Editing a minibinder against a bacterial BLUF domain-containing protein

The target was a bacterial BLUF domain-containing protein, possibly one domain of a longer chain. Its binding site lay where a helix near the C-terminus met neighboring strands and loops. The structures and binding effects described here came from model predictions, and experiments might show something different.

Target sequence: MGYTICYISKAKDDLTESQIEEIFNKTYTENSLKSITGILLHGMGNFFQILEGEKNHILPLYEENIKNDERHSDIFEVINKPKDTAIFANYRTHFNIIRTNEQLEDVKKYLREHEINTTTDKFQRLLNSFIL

Starting minibinder, 68 residues: MSLEEELDMRLRRLFANGDNIELLEEEIKWLKEQIRKTEDEEERRFLAEMLEIVIEFYAFRLKKMAEQ

The target's helix supplied Lys122, Arg125, Leu126, Asn128 and Ser129 to the site. Strands supplied Ile8, Asn46 and Phe76, and loops added Met44, Asp74, Ile75, Phe130 and Ile131. The binder faced this surface with its first and third helices. Each variant was made from, and compared with, the best design so far, called the reference. All edits were to the binder.

Phe46→Trp/Phe60→Tyr, both in the third helix, scored far below the starting design. The binder's Phe46 had only grazed the target's Arg125, while Phe60 had rested against Asp74, Ile75 and Phe76. The variant could not be placed reliably on the target, so neither the larger ring nor the added hydroxyl could be singled out.

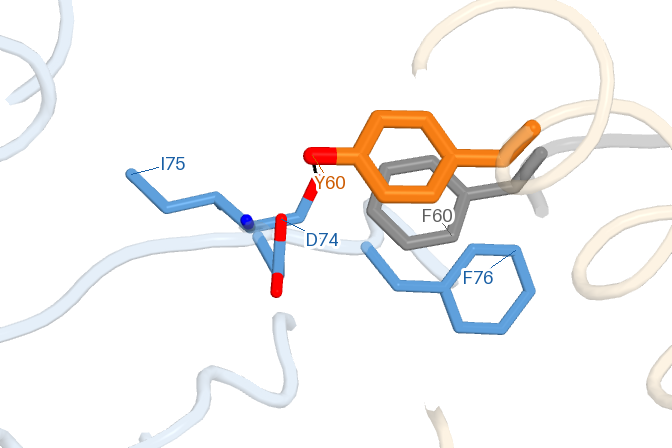
Phe60→Tyr beside the target's Asp74, Ile75 and Phe76, with the old side chain gray, the new one orange and target residues blue. Dashes in these pictures mark polar contacts in a single prediction; the text counts only contacts that most of the models share.

Glu56→Thr/Phe60→Met was expected to reduce affinity sharply. Both original side chains had touched the target's Phe76, and again no dependable binding position emerged. A short, branched threonine and a flexible methionine may have covered that aromatic patch poorly.

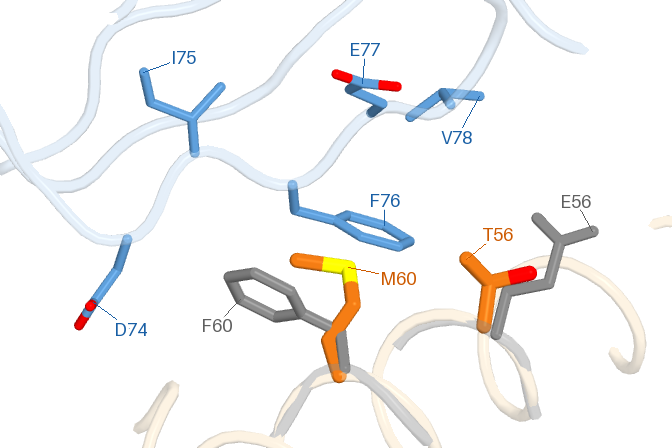
Glu56→Thr/Phe60→Met laid onto the earlier design's pose, near target residues Asp74 through Val78.

Asp19→Phe, in the loop after the first helix, was predicted to bind much more tightly. The aspartate had brushed the target's Lys10, and the phenylalanine merely brushed Ile8, too little to explain the gain. Elsewhere, the binder's Phe15 gained packing against Met44 and Asn46, and its Asp8 against Ser129. Removing a charge near a nonpolar patch may have let the first helix settle better. This variant became the reference.

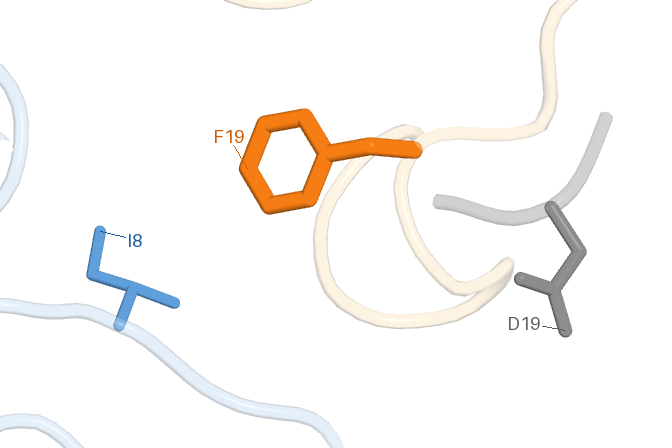
Asp19→Phe near the target's Ile8, with the old binder laid onto the new pose.

Leu11→Ala/Phe15→Leu, in the first helix, was predicted to be very harmful. Leu11 had lain across the target's Arg125, Leu126 and Ser129, whereas alanine hardly reached Ser129. Leucine at 15 kept the phenylalanine's contacts with Ile8, Met44, Asn46 and Phe130, but touched Ser129 in place of Leu126. Both smaller side chains thus let go of the target's Leu126, suggesting that covering it mattered.

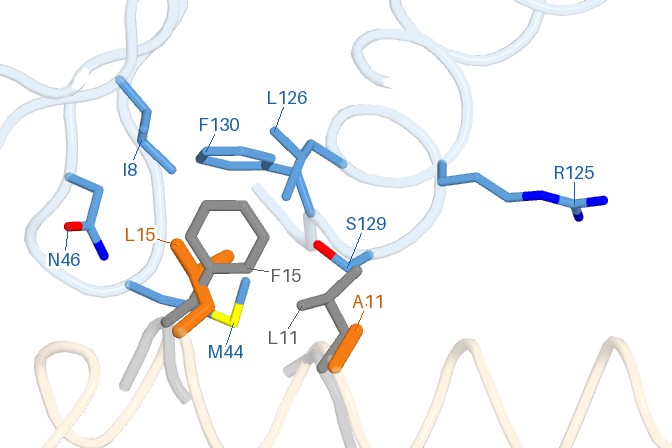
Leu11→Ala/Phe15→Leu among the target's Ile8, Met44, Asn46, Arg125, Leu126, Ser129 and Phe130.

Glu56→Lys scored below the reference. The glutamate had packed against the target's Phe76 and Lys122, forming a salt bridge with the latter. The new lysine held no lasting contact, and the binder sat differently on the target. Reversing the charge probably turned an attraction to Lys122 into repulsion.

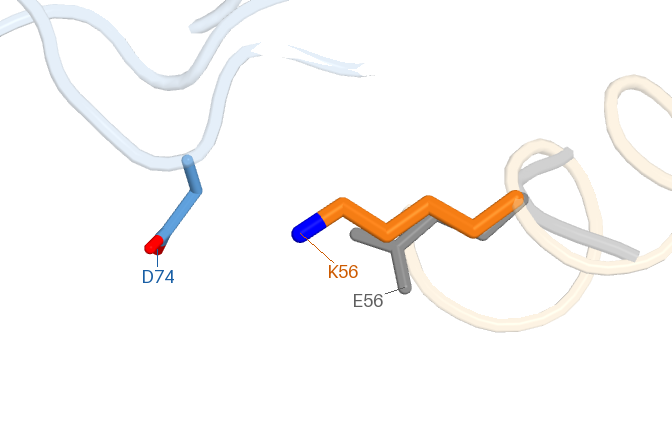
Glu56→Lys and the target's Asp74, with the old binder laid onto the new pose.

Leu11→Gln/Phe60→Ala was expected to hurt badly. It took away the leucine lying on the target's Arg125, Leu126 and Ser129, and the ring lying on Asp74, Ile75 and Phe76. The resulting complex was too uncertain to interpret, plausibly because both contacting helices had lost nonpolar surface at once.

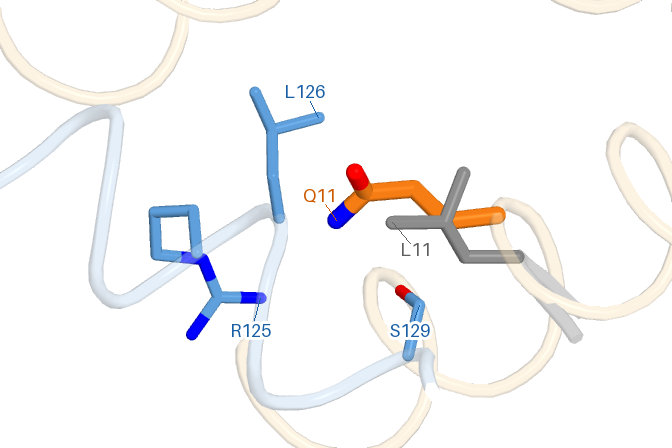
Leu11→Gln beside the target's Arg125, Leu126 and Ser129.

Phe46→Ser/Met50→Asn was expected to enhance affinity. Neither third-helix position had held a steady target contact in the reference. Now the serine lightly touched the target's Arg125, while the asparagine packed against it and formed a hydrogen bond. Small polar groups seemed to suit this arginine better than unused hydrophobic ones, even though the binder's Asp8 lost its salt bridge to it and Leu11 and Arg12 lost some packing. Both edits were carried forward.

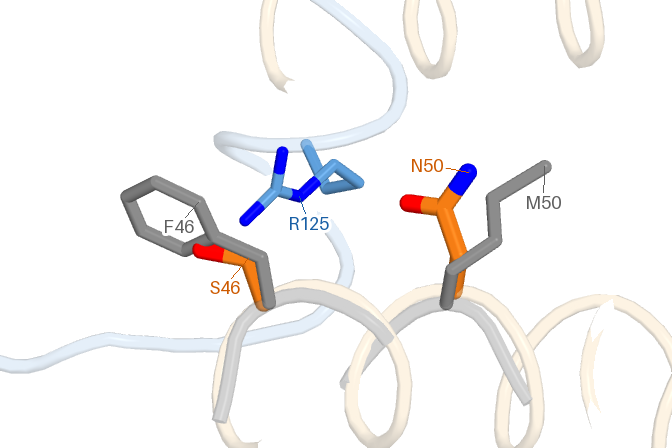
Phe46→Ser/Met50→Asn next to the target's Arg125.

Glu49→Gly/Phe60→Trp was predicted to bind more weakly than this new reference. Tryptophan kept the packing on the target's Asp74, Ile75 and Phe76 and added a hydrogen bond to the Ile75 backbone. Glycine, however, gave up Glu49's salt bridge to Arg125, which also lost its contacts with the binder's Glu4 and Leu11. Those losses, along with glycine's tendency to loosen a helix, may have outweighed the new bond.

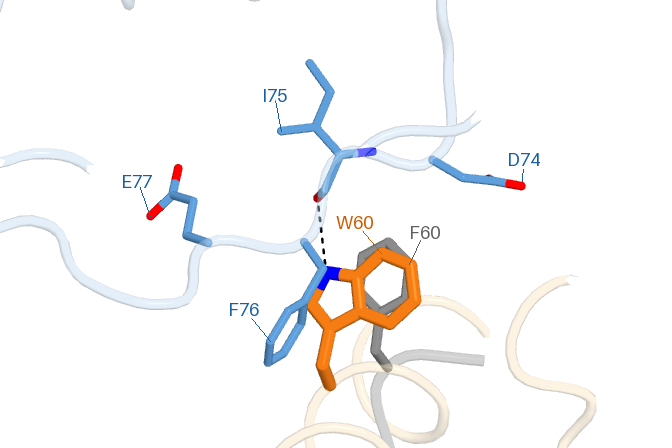
Phe60→Trp against the target's Asp74, Ile75, Phe76 and Glu77.

Glu41→Pro/Phe60→Trp scored far below the reference. The tryptophan again bonded to the target's Ile75 backbone, and position 41 had no steady target contact before or after. The binder's Phe15 slipped off Asn46 and its Asp8 off Ser129. The edited residues' contacts did not explain the drop, though proline might have disturbed the third helix.

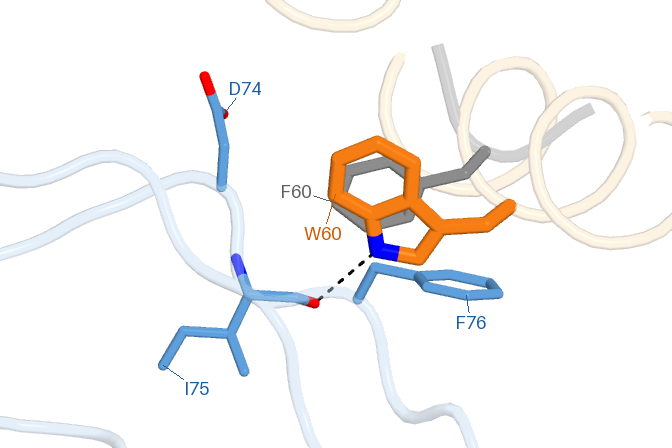
Phe60→Trp alongside the target's Asp74, Ile75 and Phe76.

For Phe15→Tyr/Phe57→Arg, the prediction was much weaker binding. Tyrosine formed a hydrogen bond to the backbone of the target's Leu126, but lost the phenylalanine's packing on that residue and its contacts with Asn46, including a bond from the binder's backbone. Arginine at 57 still touched Phe76, as the phenylalanine had. Either the hydroxyl or the charge could have been costly in these largely nonpolar surroundings.

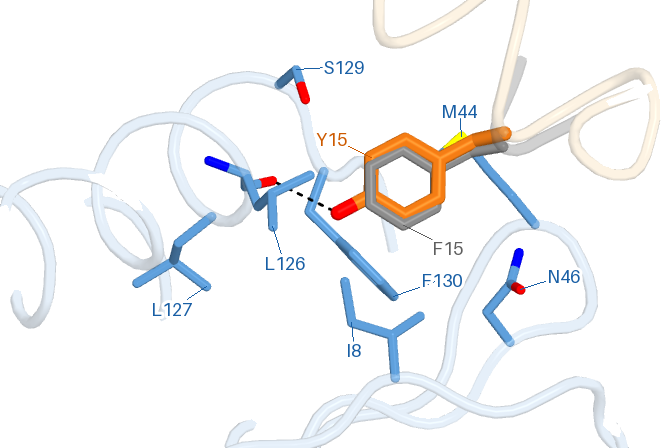
Phe15→Tyr among the target's Ile8, Met44, Asn46, Leu126, Ser129 and Phe130.

Asp8→Pro/Glu49→Asn was predicted to be strongly harmful. Proline kept the aspartate's contact with the target's Asn128 but traded packing on Ser129 for a backbone hydrogen bond. Asn49 touched Arg125 but could not replace the glutamate's salt bridge. The binder's Glu4 also lost its bridge to Arg125, and Leu11 came away from Arg125 and Ser129. Lost charge pairing and a proline-strained first helix were both plausible causes.

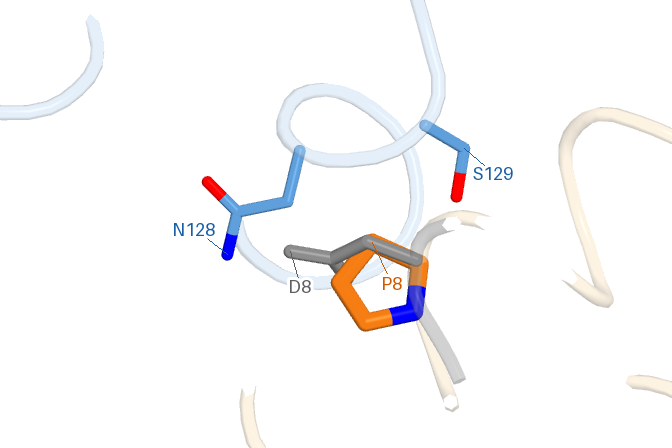
Asp8→Pro beside the target's Asn128 and Ser129.

Glu4→Leu/Ala16→Tyr was predicted to be harmless, scoring about level with the reference. Leucine gave up the glutamate's salt bridge and only skimmed the target's Arg125. Tyrosine packed on Met44 and Ile131, where alanine had scarcely reached Met44. A loss and a gain may have canceled, and neither edit was kept.

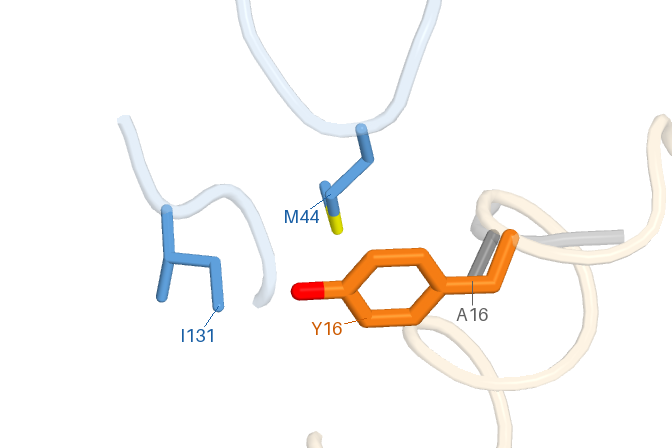
Ala16→Tyr near the target's Met44 and Ile131.

Leu11→Tyr/Phe60→Trp scored above the reference. Leu11 had been touching the target's Arg125 and Ser129, while tyrosine lay on Arg125 and Leu126. An aromatic ring can cover both an arginine's flat face and a leucine. Trp60 again added its bond to the Ile75 backbone. The binder's Asp8 regained its salt bridge to Arg125 as Glu49 lost its own, and Phe57 reached Leu126 as Ile53 left it. Both edits were kept. Trp60 had now appeared in variants on either side of the same reference, suggesting that its partner edits mattered greatly.

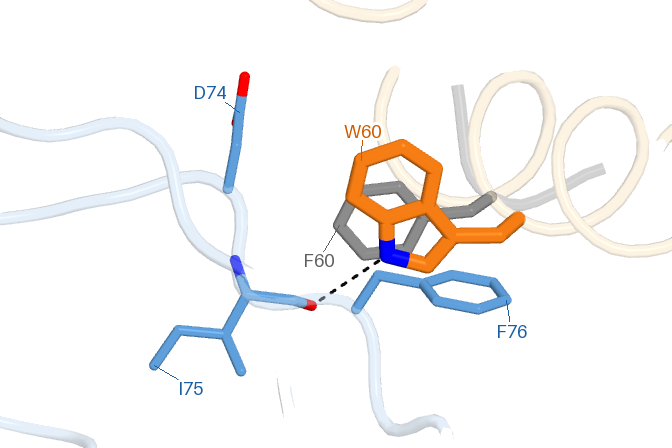
Phe60→Trp with the target's Asp74, Ile75 and Phe76.

Leu7→Pro/Phe57→Arg was expected to reduce affinity severely. Leu7 had made only glancing contact with the target's Arg125, but Phe57 had bridged Phe76 and Leu126. No trustworthy pose was found. A proline within the first helix and a charge between two hydrophobic target residues were both likely liabilities.

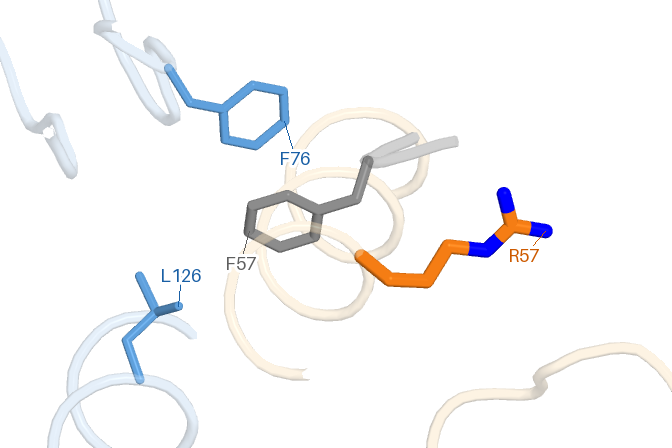
Phe57→Arg near the target's Phe76 and Leu126.

Ala16→Ile/Ile53→Leu was expected to help. Isoleucine at 16 turned a faint touch on the target's Met44 into real packing. At 53, leucine kept the contact with Lys122 and shifted from Arg125 to Leu126, while the binder's Asp8 gained a hydrogen bond to Ser129. Both edits seemed to improve the fit between nonpolar surfaces, and together they formed the new reference.

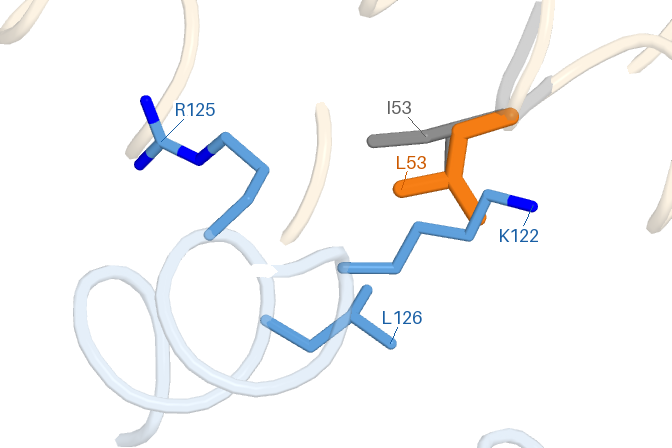
Ile53→Leu beside the target's Lys122, Arg125 and Leu126.

Asp8→Ala/Glu43→Asp scored far below that reference. Position 43 had no steady target contact with either side chain. Alanine at 8 touched the target's Asn128 but lost the salt bridge to Arg125 and the hydrogen bond to Ser129. The binder's Tyr11 also left Arg125 and Leu126, and Phe15 left Asn46. Ser46 and Glu49 picked up Arg125, apparently without compensating, which suggested that Asp8 helped position the first helix.

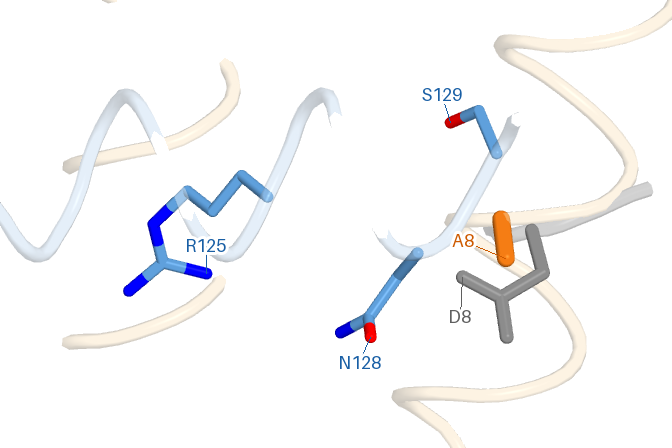
Asp8→Ala near the target's Arg125, Asn128 and Ser129.

Tyr11→Lys was predicted to bind far more weakly. The ring had covered the target's Arg125 and Leu126, whereas lysine packed only on Ser129. The binder's Asp8 lost its salt bridge to Arg125, which paired with Glu49 instead, while Phe15 left Asn46 and Leu53 left Lys122. This lone edit showed how sensitive the position was, probably because it removed nonpolar cover and placed a positive charge beside an arginine.

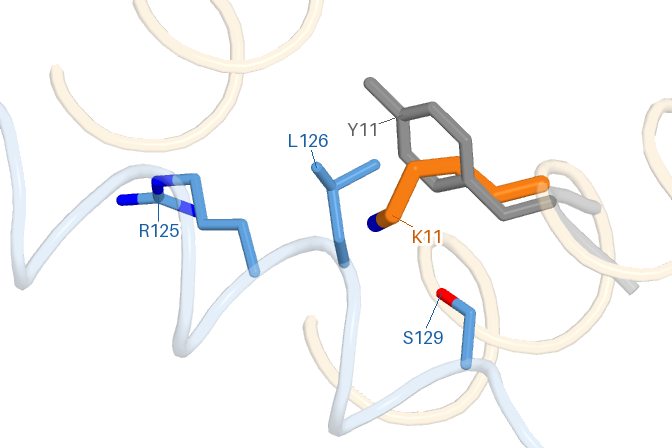
Tyr11→Lys beside the target's Arg125, Leu126 and Ser129.

The best design overall carried Leu11→Tyr/Ala16→Ile/Asp19→Phe/Phe46→Ser/Met50→Asn/Ile53→Leu/Phe60→Trp. It scored far above the starting design, and its interface was modelled with confidence.

Final sequence: MSLEEELDMRYRRLFINGFNIELLEEEIKWLKEQIRKTEDEEERRSLAENLELVIEFYAWRLKKMAEQ

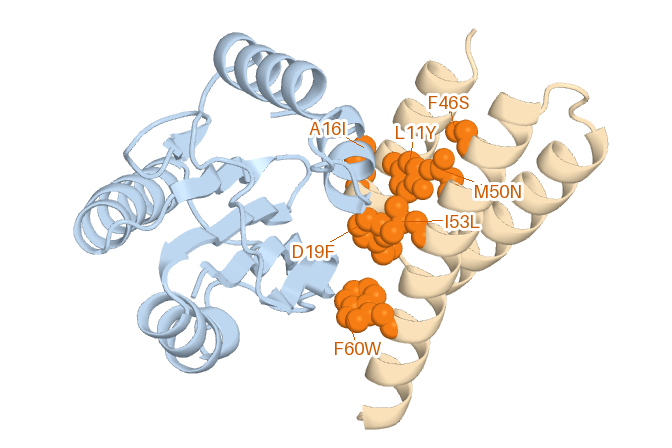
The final complex, with the target pale blue, the binder pale orange and the side chains that differ from the start as orange spheres.

The predictions favored a binder that covered the target's nonpolar surface with both contacting helices. Tyr11, Phe15, Leu53 and Phe57 converged on the target's Leu126, with Phe15 also reaching Ile8, Met44, Asn46 and Phe130. Ile16 and Arg12 lay on Met44, and a large aromatic at 60, finally tryptophan, covered Ile75 and Phe76. Around this core, the favored charges complemented the target's: Asp8 for Arg125, Glu56 for Lys122 and the unedited Arg61 for Asp74. Phenylalanine at 19 and small polar residues at 46 and 50 were also favored, though none was a main contact in the final model.

The predictions argued most directly against lysine at 11 or 56. They also disfavored variants that shrank the side chains at 11, 15 or 60, put tyrosine at 15 or arginine at 57, removed the acid at 8, or placed proline or glycine in a helix. Those edits came in pairs, so their individual costs remained uncertain.